# Shaping a minibinder against 3-hydroxyisobutyryl-CoA hydrolase

The target is 3-hydroxyisobutyryl-CoA hydrolase from Devosiaceae, or possibly one domain of that enzyme. The binding site combines several helices with a loop near the end of the chain.

Target sequence: MSMFEMGARPDAAEAELTGMIETTTEGRLGVITLNRPEAINALSGEMIAAISQTLQRWRSDEAVRAVLFEGRGERGFCAGGDVRAARELVLAGRPADADAYFSAEYAMNALIAGYEKPIVALTHGVVMGGGVGIAGHARFRFTSMQSRFAMPEAAIGFVVDTGVNAILAKAPEHRALAFLMSGQTVGPADALALGLADCTVQPQAMEAIKTELVAASEAGDIETTIVALMQSEGVEAGEPEFCEAADALALVFEEATAGQVVHAALGSGTEERLGATLAARSPTSLEAILQSHRAARRARDVGQVLAIDFALACYLVRQPDFAEGVRAVLVDKDQRPRWSPADFGGVRVEAIRELVAATTMPAVTGQIA

Starting binder, 79 residues: MDDDDDEIETIKRQIKIFLFFLRIQQVKDDGLIKELKDLLDALEDDDPDDIYEEFIDVRDDYFDNNGDESFSFDDFLDD

This is the structural model for those sequences.
């Protein structure tokens, strides 16, 4: 019996019942707490369903005027989606169930991005993958001075997803591509420069900021009050050193294919560590990320970006590199993935282009803003 | 033959992408969603060319009824 045959939304009820998502209303602030700290709040299908259900309920709830996302546990806000579970589904011959997981996750990302009430994210520690897909789409994004951001999908044979391409489309293209293709972890200064967060705050201030957000939820002009809070609590984050490294390679990221980007980076004579990192990633993943980001910069809205993400996620999850990348990084932890194709000559550049082209949809009345 | 399998998978993918698009637009037309899911199921038994033509008709009808009035598929495709 499939979960669709059970009727009510058992994934959402199970997440609430087990406490993996905690919801409360404090003042007029709806608070969603990610509560799977032993896995750095990795997003299960049940957690995704619970978040979506809560946000849908709160759209018309007059007791809730703003929403806060936070994560339980000192290790971080959210390490991303449950890619180990997705791998198990594919290996079990159930890739359509992986498709369903991605469909639900990206629908949640769309709901957050287009939400009419203010959503605030208060992030700390690890903020990666699907975690950026929650926090990065929030309207007001506070991050701890000790936060670490990454989109590490190229390292596991996957593709950048969750609408993060739309967030990074506002950054200079070379900076965005360097971050997305390398999968490197960056600190708060680079997160600000890339547009992944709006302000940085001291870790010690986080509880007081939450208290002030509760007070802001009762203010006459909530958004102006939150902006003032960001200005009063924001601290200097330092120099965006990753973005400065990316600037040195700006012309490299103008190349037409991922293989040409990597070749140019290795031949540039500068930023050798970034070049070597790119060369170690899945060639198929790098090409998919390059094409998806460039398409996202031309997309009309986040919904079209998420359609690109869905098409590519369904494609990549079936390719050998996904199962191998997840094996090497998260299962066996030998950090020695064997990519197939092993080099860029075998990458199906035109097939990826056709996938991205197939997602083009006209605008519709009432589109997600 | 392998060509038929590639065609079927391509059609499945396009139907799934459209279903996803309808989901993020929060479309509540249960009849449309059921029709698309039925097309997906029919690919196991029916001629993929017939399924694809029906899918295209369904998709184009949706955008004709719900699209931005300043937009036309003909204008878009002629780029």
């Amino acid at each position: 019996m499939s979960m669709f045959e059970m009727g009510a939304r058992p994934d959402a009820a199970e997440a609430e019942l087990t406490g993996m998502i905690e919801t409360t209303t404090e003042g007029r602030l709806g608070v969603i707490t990610l509560n799977r700290p032993e896995a750095i709040n990795a997003l299960s299908g049940e957690m995704i369903a619970a978040i979506s259900q809560t946000l849908q309920r709160w759209r018309s709830d007059e007791a809730v005027r703003a929403v806060l996302f936070e994560g339980r546990g000192e290790r971080g806000f959210c390490a991303g989606g449950d890619v180990r579970a997705a791998r198990e589904l594919v290996l079990a011959g159930r890739p359509a169930d992986a498709d369903a997981y991605f469909s639900a996750e990206y629908a949640m990302n769309a709901l957050i991005a287009g939400y009419e009430k203010p959503i605030v994210a208060l992030t700390h520690g690890v903020v990666m993958g699907g975690g950026v897909g929650i926090a990065g789409h929030a309207r007001f994004r506070f991050t701890s001075m000790q936060s670490r951001f990454a989109m590490p999908e190229a390292a596991i044979g996957f593709v950048v997803d969750t609408g993060v391409n739309a967030i990074l489309a506002k950054a200079p293209e070379h900076r965005a591509l360097a971050f997305l293709m390398s999968g490197q972890t960056v600190g708060p200064a680079d997160a600000l420069a890339l547009g992944l967060a709006d302000c940085t705050v001291q870790p010690q201030a986080m509880e007081a900021i939450k208290t002030e957000l509760v007070a802001a939820s009762e203010a006459g002009d909530i958004e102006t009050t939150i902006v003032a809070l960001m200005q009063s609590e924001g601290v200097e984050a330092g120099e965006p050193e990753f973005c400065e490294a990316a600037d040195a390679l700006a012309l490299v990221f103008e190349e037409a294919t991922a293989g040409q980007v990597v070749h140019a980076a290795l031949g540039s004579g500068t930023e050798e560590r970034l070049g070597a990192t790119l060369a170690a990633r899945s060639p198929t993943s790098l090409e998919a990320i390059l094409q998806s980001h460039r398409a996202a910069r031309r997309a009309r809205d986040v919904g079209q970006v998420l359609a690109i993400d869905f098409a590519l996620a369904c494609y990549l999850v079936r390719q050998p590199d996904f199962a191998e990348g997840v094996r090497a990084v998260l299962v066996d932890k030998d950090q020695r993935p064997r990519w197939s194709p092993a080099d860029f000559g075998g990458v199906r550049v035109e097939a990826i282009r056709e996938l991205v082209a197939a997602t083009t949809m006209p605008a519709v009345t009432g589109q997600i803003a | 033959m392998d060509d038929d399998d590639d065609e079927i998978e391509t059609i499945k993918r396009q139907i799934k992408i459209f279903l996803f698009f309808l989901r993020i637009q929060q479309v509540k037309d249960d009849g449309l969603i059921k029709e698309l899911k039925d097309l997906l199921d029919a690919l196991e038994d029916d001629d993929p060319d017939d399924i694809y033509e029906e899918f295209i008709d369904v998709r184009d009808d949706y955008f004709d009824n719900n699209g931005d009035e300043s937009f036309s598929f003909d204008d878009f495709l002629d780029d």

The binder's first helix lies against the target's helices, along the stretches from Asp99 to Ala110 and Gly303 to Arg318. Its third helix and the loop after it meet the target's loop from Met361 to Thr365. All structures and outcomes here come from a predictive model, so real binding may differ. Each step makes one mutation in the running best and is compared with it.

## Step 1: Position 20

What happens with leucine in place of the binder's Phe20? The result is a predicted loss, and the starting design remains the running best.

From the first helix, Phe20 nestles against the target's Ser103, Tyr106, Leu306, Ala307 and Phe310. Leucine keeps Ser103 and Phe310 and picks up Met361, but lets go of the rest. The binder shifts, making new contacts with the target's loop while its Ile17 and Phe18 lose theirs. Leucine is hydrophobic too, but probably cannot fill this space as a broad ring does.

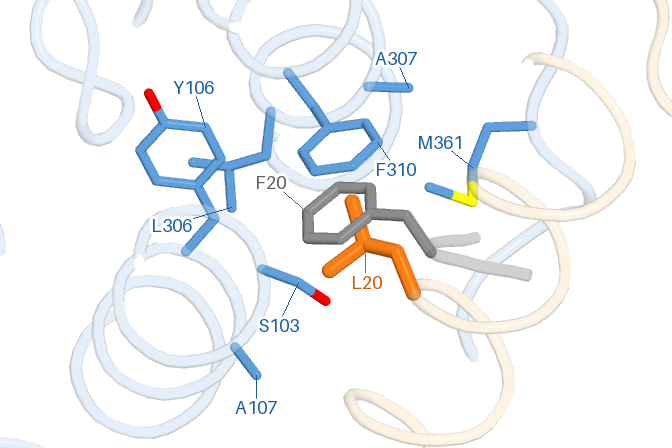
Leucine (orange) in place of Phe20 (gray), with target residues in blue, including Tyr106, Phe310 and Met361. The close-ups each come from a single predicted structure, whose polar contacts are dashed; the text goes by what most predictions agree on, which may be fewer bonds.

## Step 2: Position 21

How does the binder fare with lysine in place of Phe21? This mutation brings a predicted loss and is dropped.

Phe21, also in the first helix, rests on the target's Met361 and Val364. Lysine instead touches Ala307 and hydrogen-bonds to the backbone of Thr359. As the pose moves, the binder's Phe18 and Phe63 both leave Met361. The ring seems to support a hydrophobic cluster that a flexible, charged chain cannot maintain.

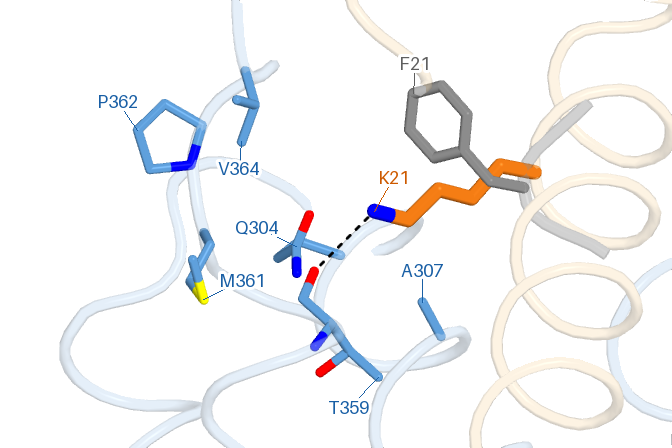
Lysine in place of Phe21, near the target's Ala307, Thr359, Met361 and Val364.

## Step 3: Position 21

What about methionine in place of Phe21? A predicted loss follows, so phenylalanine stays.

Methionine trades the target's Met361 and Val364 for Ala307. The binder moves, and Phe63 in its third helix comes away from Met361, Pro362 and Val364. Since methionine is uncharged, the position appears to need shape and bulk as well as hydrophobicity.

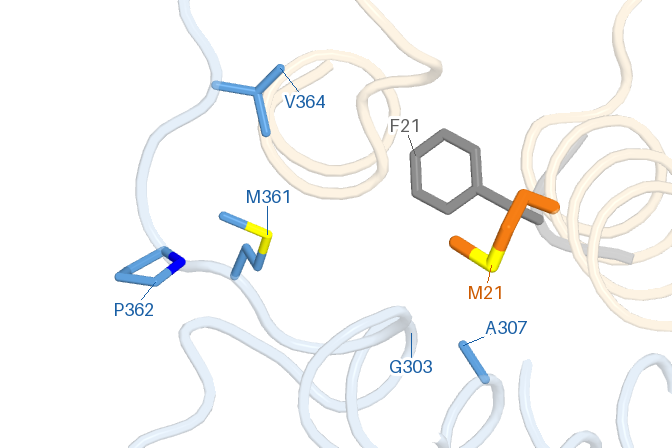
Methionine in place of Phe21, with the target's Ala307, Met361 and Val364.

## Step 4: Position 21

Does tyrosine in place of Phe21 change the picture? It produces a large predicted loss and is set aside.

Tyrosine holds on to the target's Met361 but not Val364. In the shifted pose, the binder's Phe63 also loses Val364. Backbone hydrogen bonds break between the binder's Asn66 and the target's Thr365, and between the binder's Asp68 and the target's Ala363. The only addition is a hydroxyl, which plausibly has no room or suitable partner here.

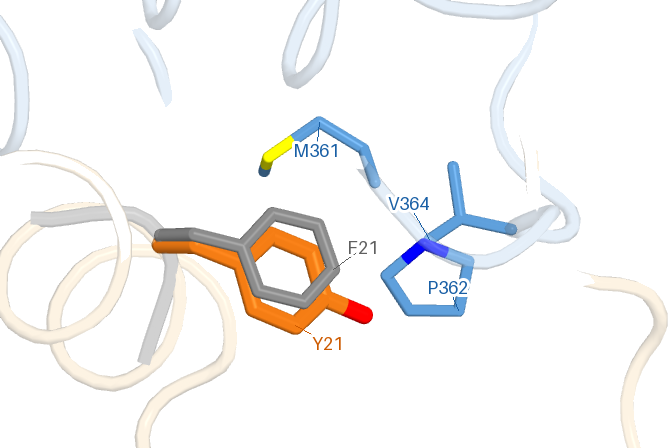
Tyrosine in place of Phe21, beside the target's Met361, Pro362 and Val364.

## Step 5: Position 23

What comes of glutamine in place of the binder's Arg23? The predicted loss is large, and arginine is kept.

Arg23, in the first helix, hydrogen-bonds to the target's Ser103 and lies across Ala104 and Ala107. With glutamine, the model cannot place the binder reliably, so there are no new contacts to interpret. Arginine may suit the spot because its long stem covers the alanines while its tip reaches the serine.

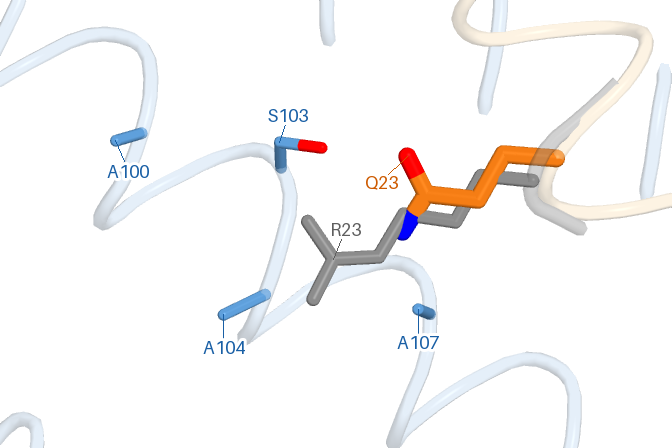
Glutamine in place of Arg23, with the target's Ser103, Ala104 and Ala107.

## Step 6: Position 17

Where does valine in place of the binder's Ile17 lead? It gives a predicted gain, and this design becomes the running best.

Valine sits against the target's Ala311 and Thr359, just as isoleucine does. One turn back along the first helix, the binder's Arg13 now reaches the target's Ala311 and Tyr315, although the binder's Asp68 loses its backbone hydrogen bond. Removing one carbon may let the helix settle more snugly.

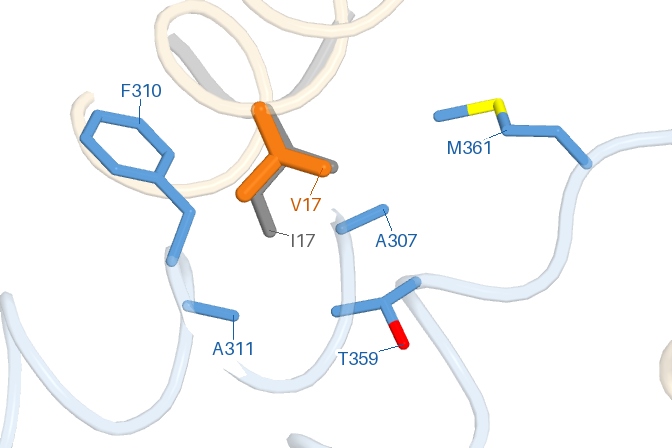
Valine in place of Ile17, near the target's Phe310, Ala311 and Thr359.

## Step 7: Position 76

What is the effect of lysine in place of the binder's Phe76? The prediction is essentially unchanged, and the mutation is not carried forward.

In the starting design, this fourth-helix residue touches the target's Thr360, but in the running best it has no lasting contact. Neither does lysine. Although the pose shifts, the position seems to contribute little to the interface.

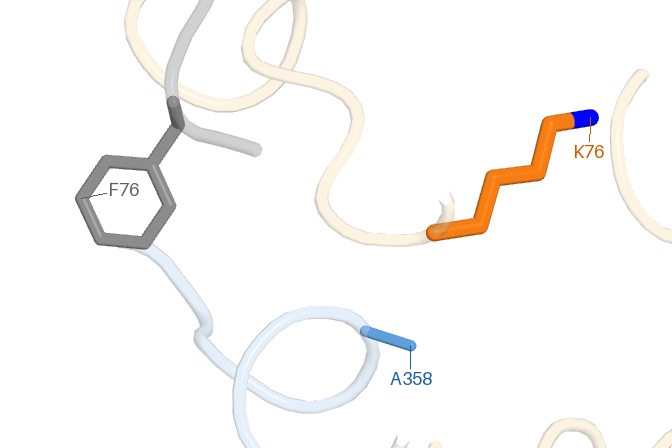
Lysine in place of Phe76, with the old binder overlaid on the new pose and the target's Ala358 shown.

## Step 8: Position 6

How does glutamine in place of the binder's Asp6 turn out? The model returns a predicted loss, so aspartate stays.

Early in the first helix, both side chains only graze the target's Arg348, and the binder shifts with the mutation. These contacts do not explain the result, though removing a negative charge near an arginine could weaken a longer-range attraction.

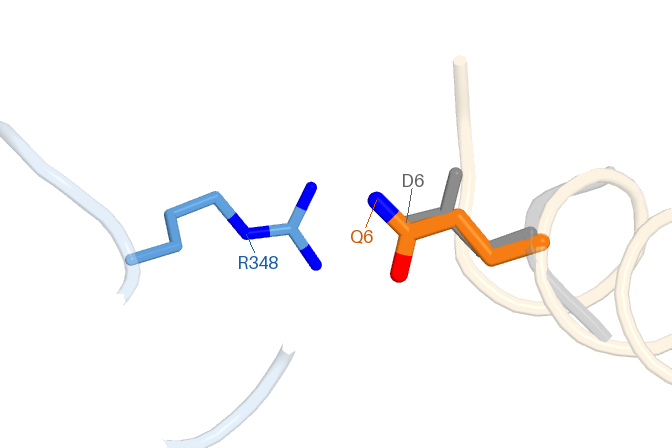
Glutamine in place of Asp6, near the target's Arg348.

## Step 9: Position 24

What follows from threonine in place of the binder's Ile24? A large predicted loss leaves the running best as it is.

Ile24, late in the first helix, covers the target's Ala107, Ala110 and Gly303. Threonine loses Ala107, and the binder repositions. New contacts form elsewhere, but the binder's Glu9 gives up a salt bridge to the target's Arg318, and its Arg13 leaves Ala311 and Tyr315. A patch of alanines and glycine probably needs more nonpolar bulk than threonine offers.

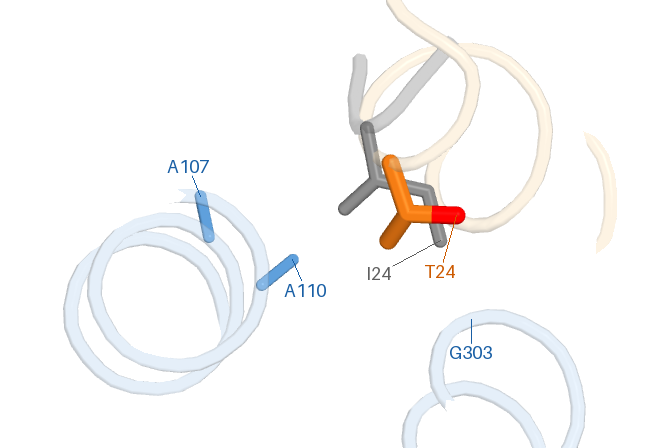
Threonine in place of Ile24, facing the target's Ala107, Ala110 and Gly303.

## Step 10: Position 21

And with tryptophan in place of the binder's Phe21? The outcome is a predicted gain, and tryptophan joins Val17 in the running best.

Tryptophan keeps the contacts with the target's Met361 and Val364, and the backbone hydrogen bond from the binder's Asp68 to the target's Ala363 returns. The wider ring may brace the loop better. Given the results with lysine, methionine and tyrosine, the position seems to favor a broad aromatic face without a protruding hydroxyl.

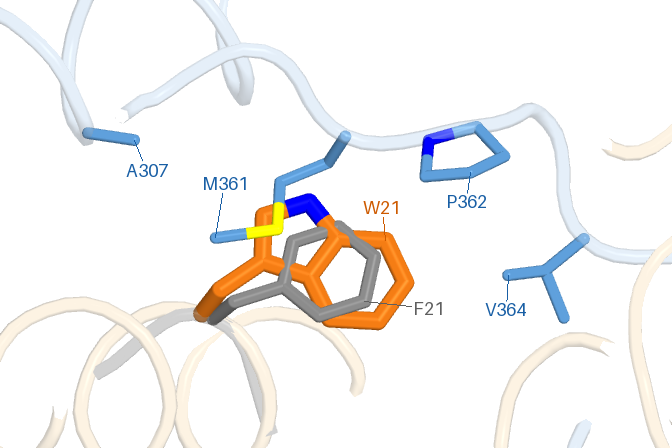
Tryptophan in place of Phe21, with the target's Met361, Pro362 and Val364.

## Step 11: Position 16

What does isoleucine in place of the binder's Lys16 do? It leads to a predicted loss and is not kept.

From the first helix, Lys16 forms a salt bridge with the target's Asp99 and leans on Phe310, though it also lies near the positive Arg318. Isoleucine avoids that repulsion and touches Asp99, Phe310 and Cys314, but cannot form the bridge. The pose shifts, and the binder's Arg13, Phe18 and Phe63 lose contacts. The charge pair is probably worth more than the added packing.

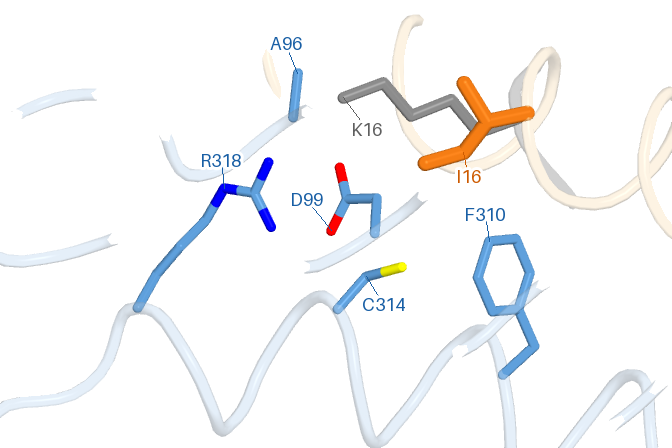
Isoleucine in place of Lys16, among the target's Asp99, Phe310, Cys314 and Arg318.

## Step 12: Position 20

How does the design respond to glutamine in place of Phe20? It shows a large predicted loss, and phenylalanine remains.

Without the ring against the target's Tyr106, Leu306 and Phe310, no trustworthy arrangement of the complex emerges. Leucine lacks the ring's breadth, and glutamine is polar as well, which may explain its heavier cost on this largely nonpolar surface.

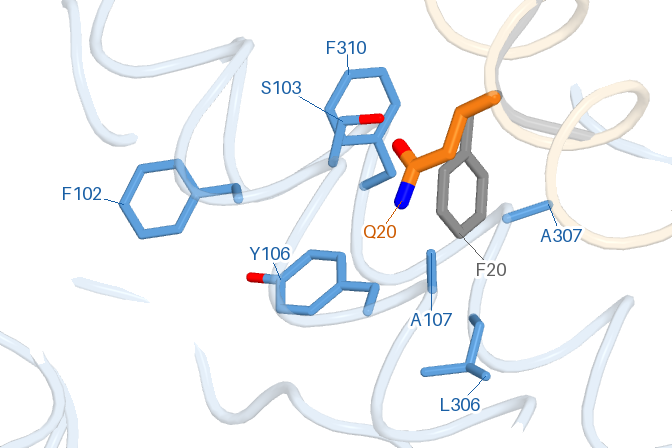
Glutamine in place of Phe20, overlaid on the earlier design's pose, with the target's Tyr106, Leu306 and Phe310.

## Step 13: Position 62

What happens with leucine in place of the binder's Tyr62? The predicted loss is large, so the running best stands.

Tyr62, in the third helix, only brushes the target's Val364 and Ile368, and leucine makes no stable contact. Yet the binder shifts, and its Glu9, Arg13 and Phe18 lose contacts along the first helix. Tyrosine's own light touch hardly accounts for this; it may help hold the binder's helices in position.

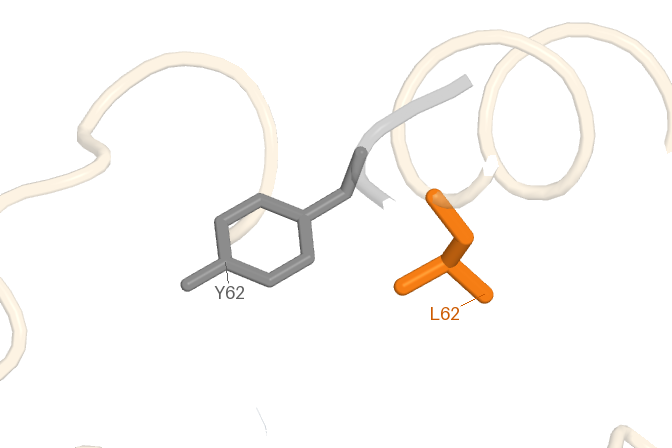
Leucine in place of Tyr62, with the old binder overlaid on the new pose and no target residue near enough to show.

## What this target wants

The best design carries valine in place of Ile17 and tryptophan in place of Phe21. It shows a large predicted gain over the start, and its interface is modelled with confidence.

Final binder: MDDDDDEIETIKRQIKVFLFWLRIQQVKDDGLIKELKDLLDALEDDDPDDIYEEFIDVRDDYFDNNGDESFSFDDFLDD

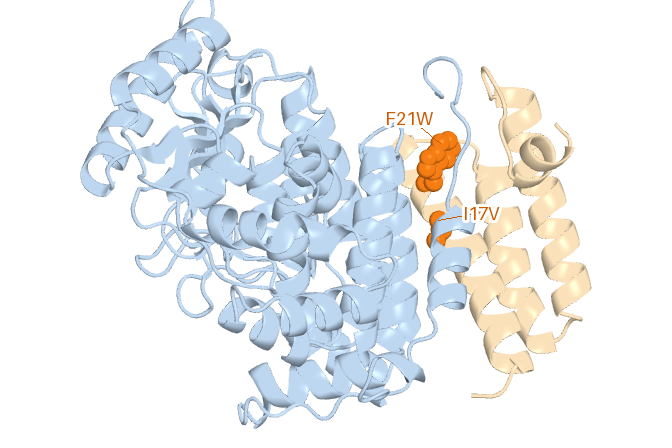
The final complex, with the target in pale blue, the binder in pale orange and the mutated side chains as orange spheres.

The predictions favor a hydrophobic face on the binder's first helix. That means compact valine at 17 against the target's Ala311 and Thr359, phenylalanine at 20 against Tyr106, Leu306 and Phe310, and isoleucine at 24 over Ala107, Ala110 and Gly303. Tryptophan at 21 joins the binder's Phe18 and Phe63 on the target's Met361 to Val364 loop, which the binder's Asn66 and Asp68 also hold through backbone hydrogen bonds.

Around this core, the predictions favor keeping the binder's Arg23 for its hydrogen bond to the target's Ser103, and Lys16 for its salt bridge to Asp99. In the final model, the binder's Asp6 and Glu9 also pair with the target's Arg348 and Arg318, respectively.

They disfavor smaller or more polar side chains at 20 and 24, flexible chains or tyrosine at 21, and removing the charges at 6, 16 or 23. They also favor leaving the binder's Tyr62 in place, even though it scarcely meets the target.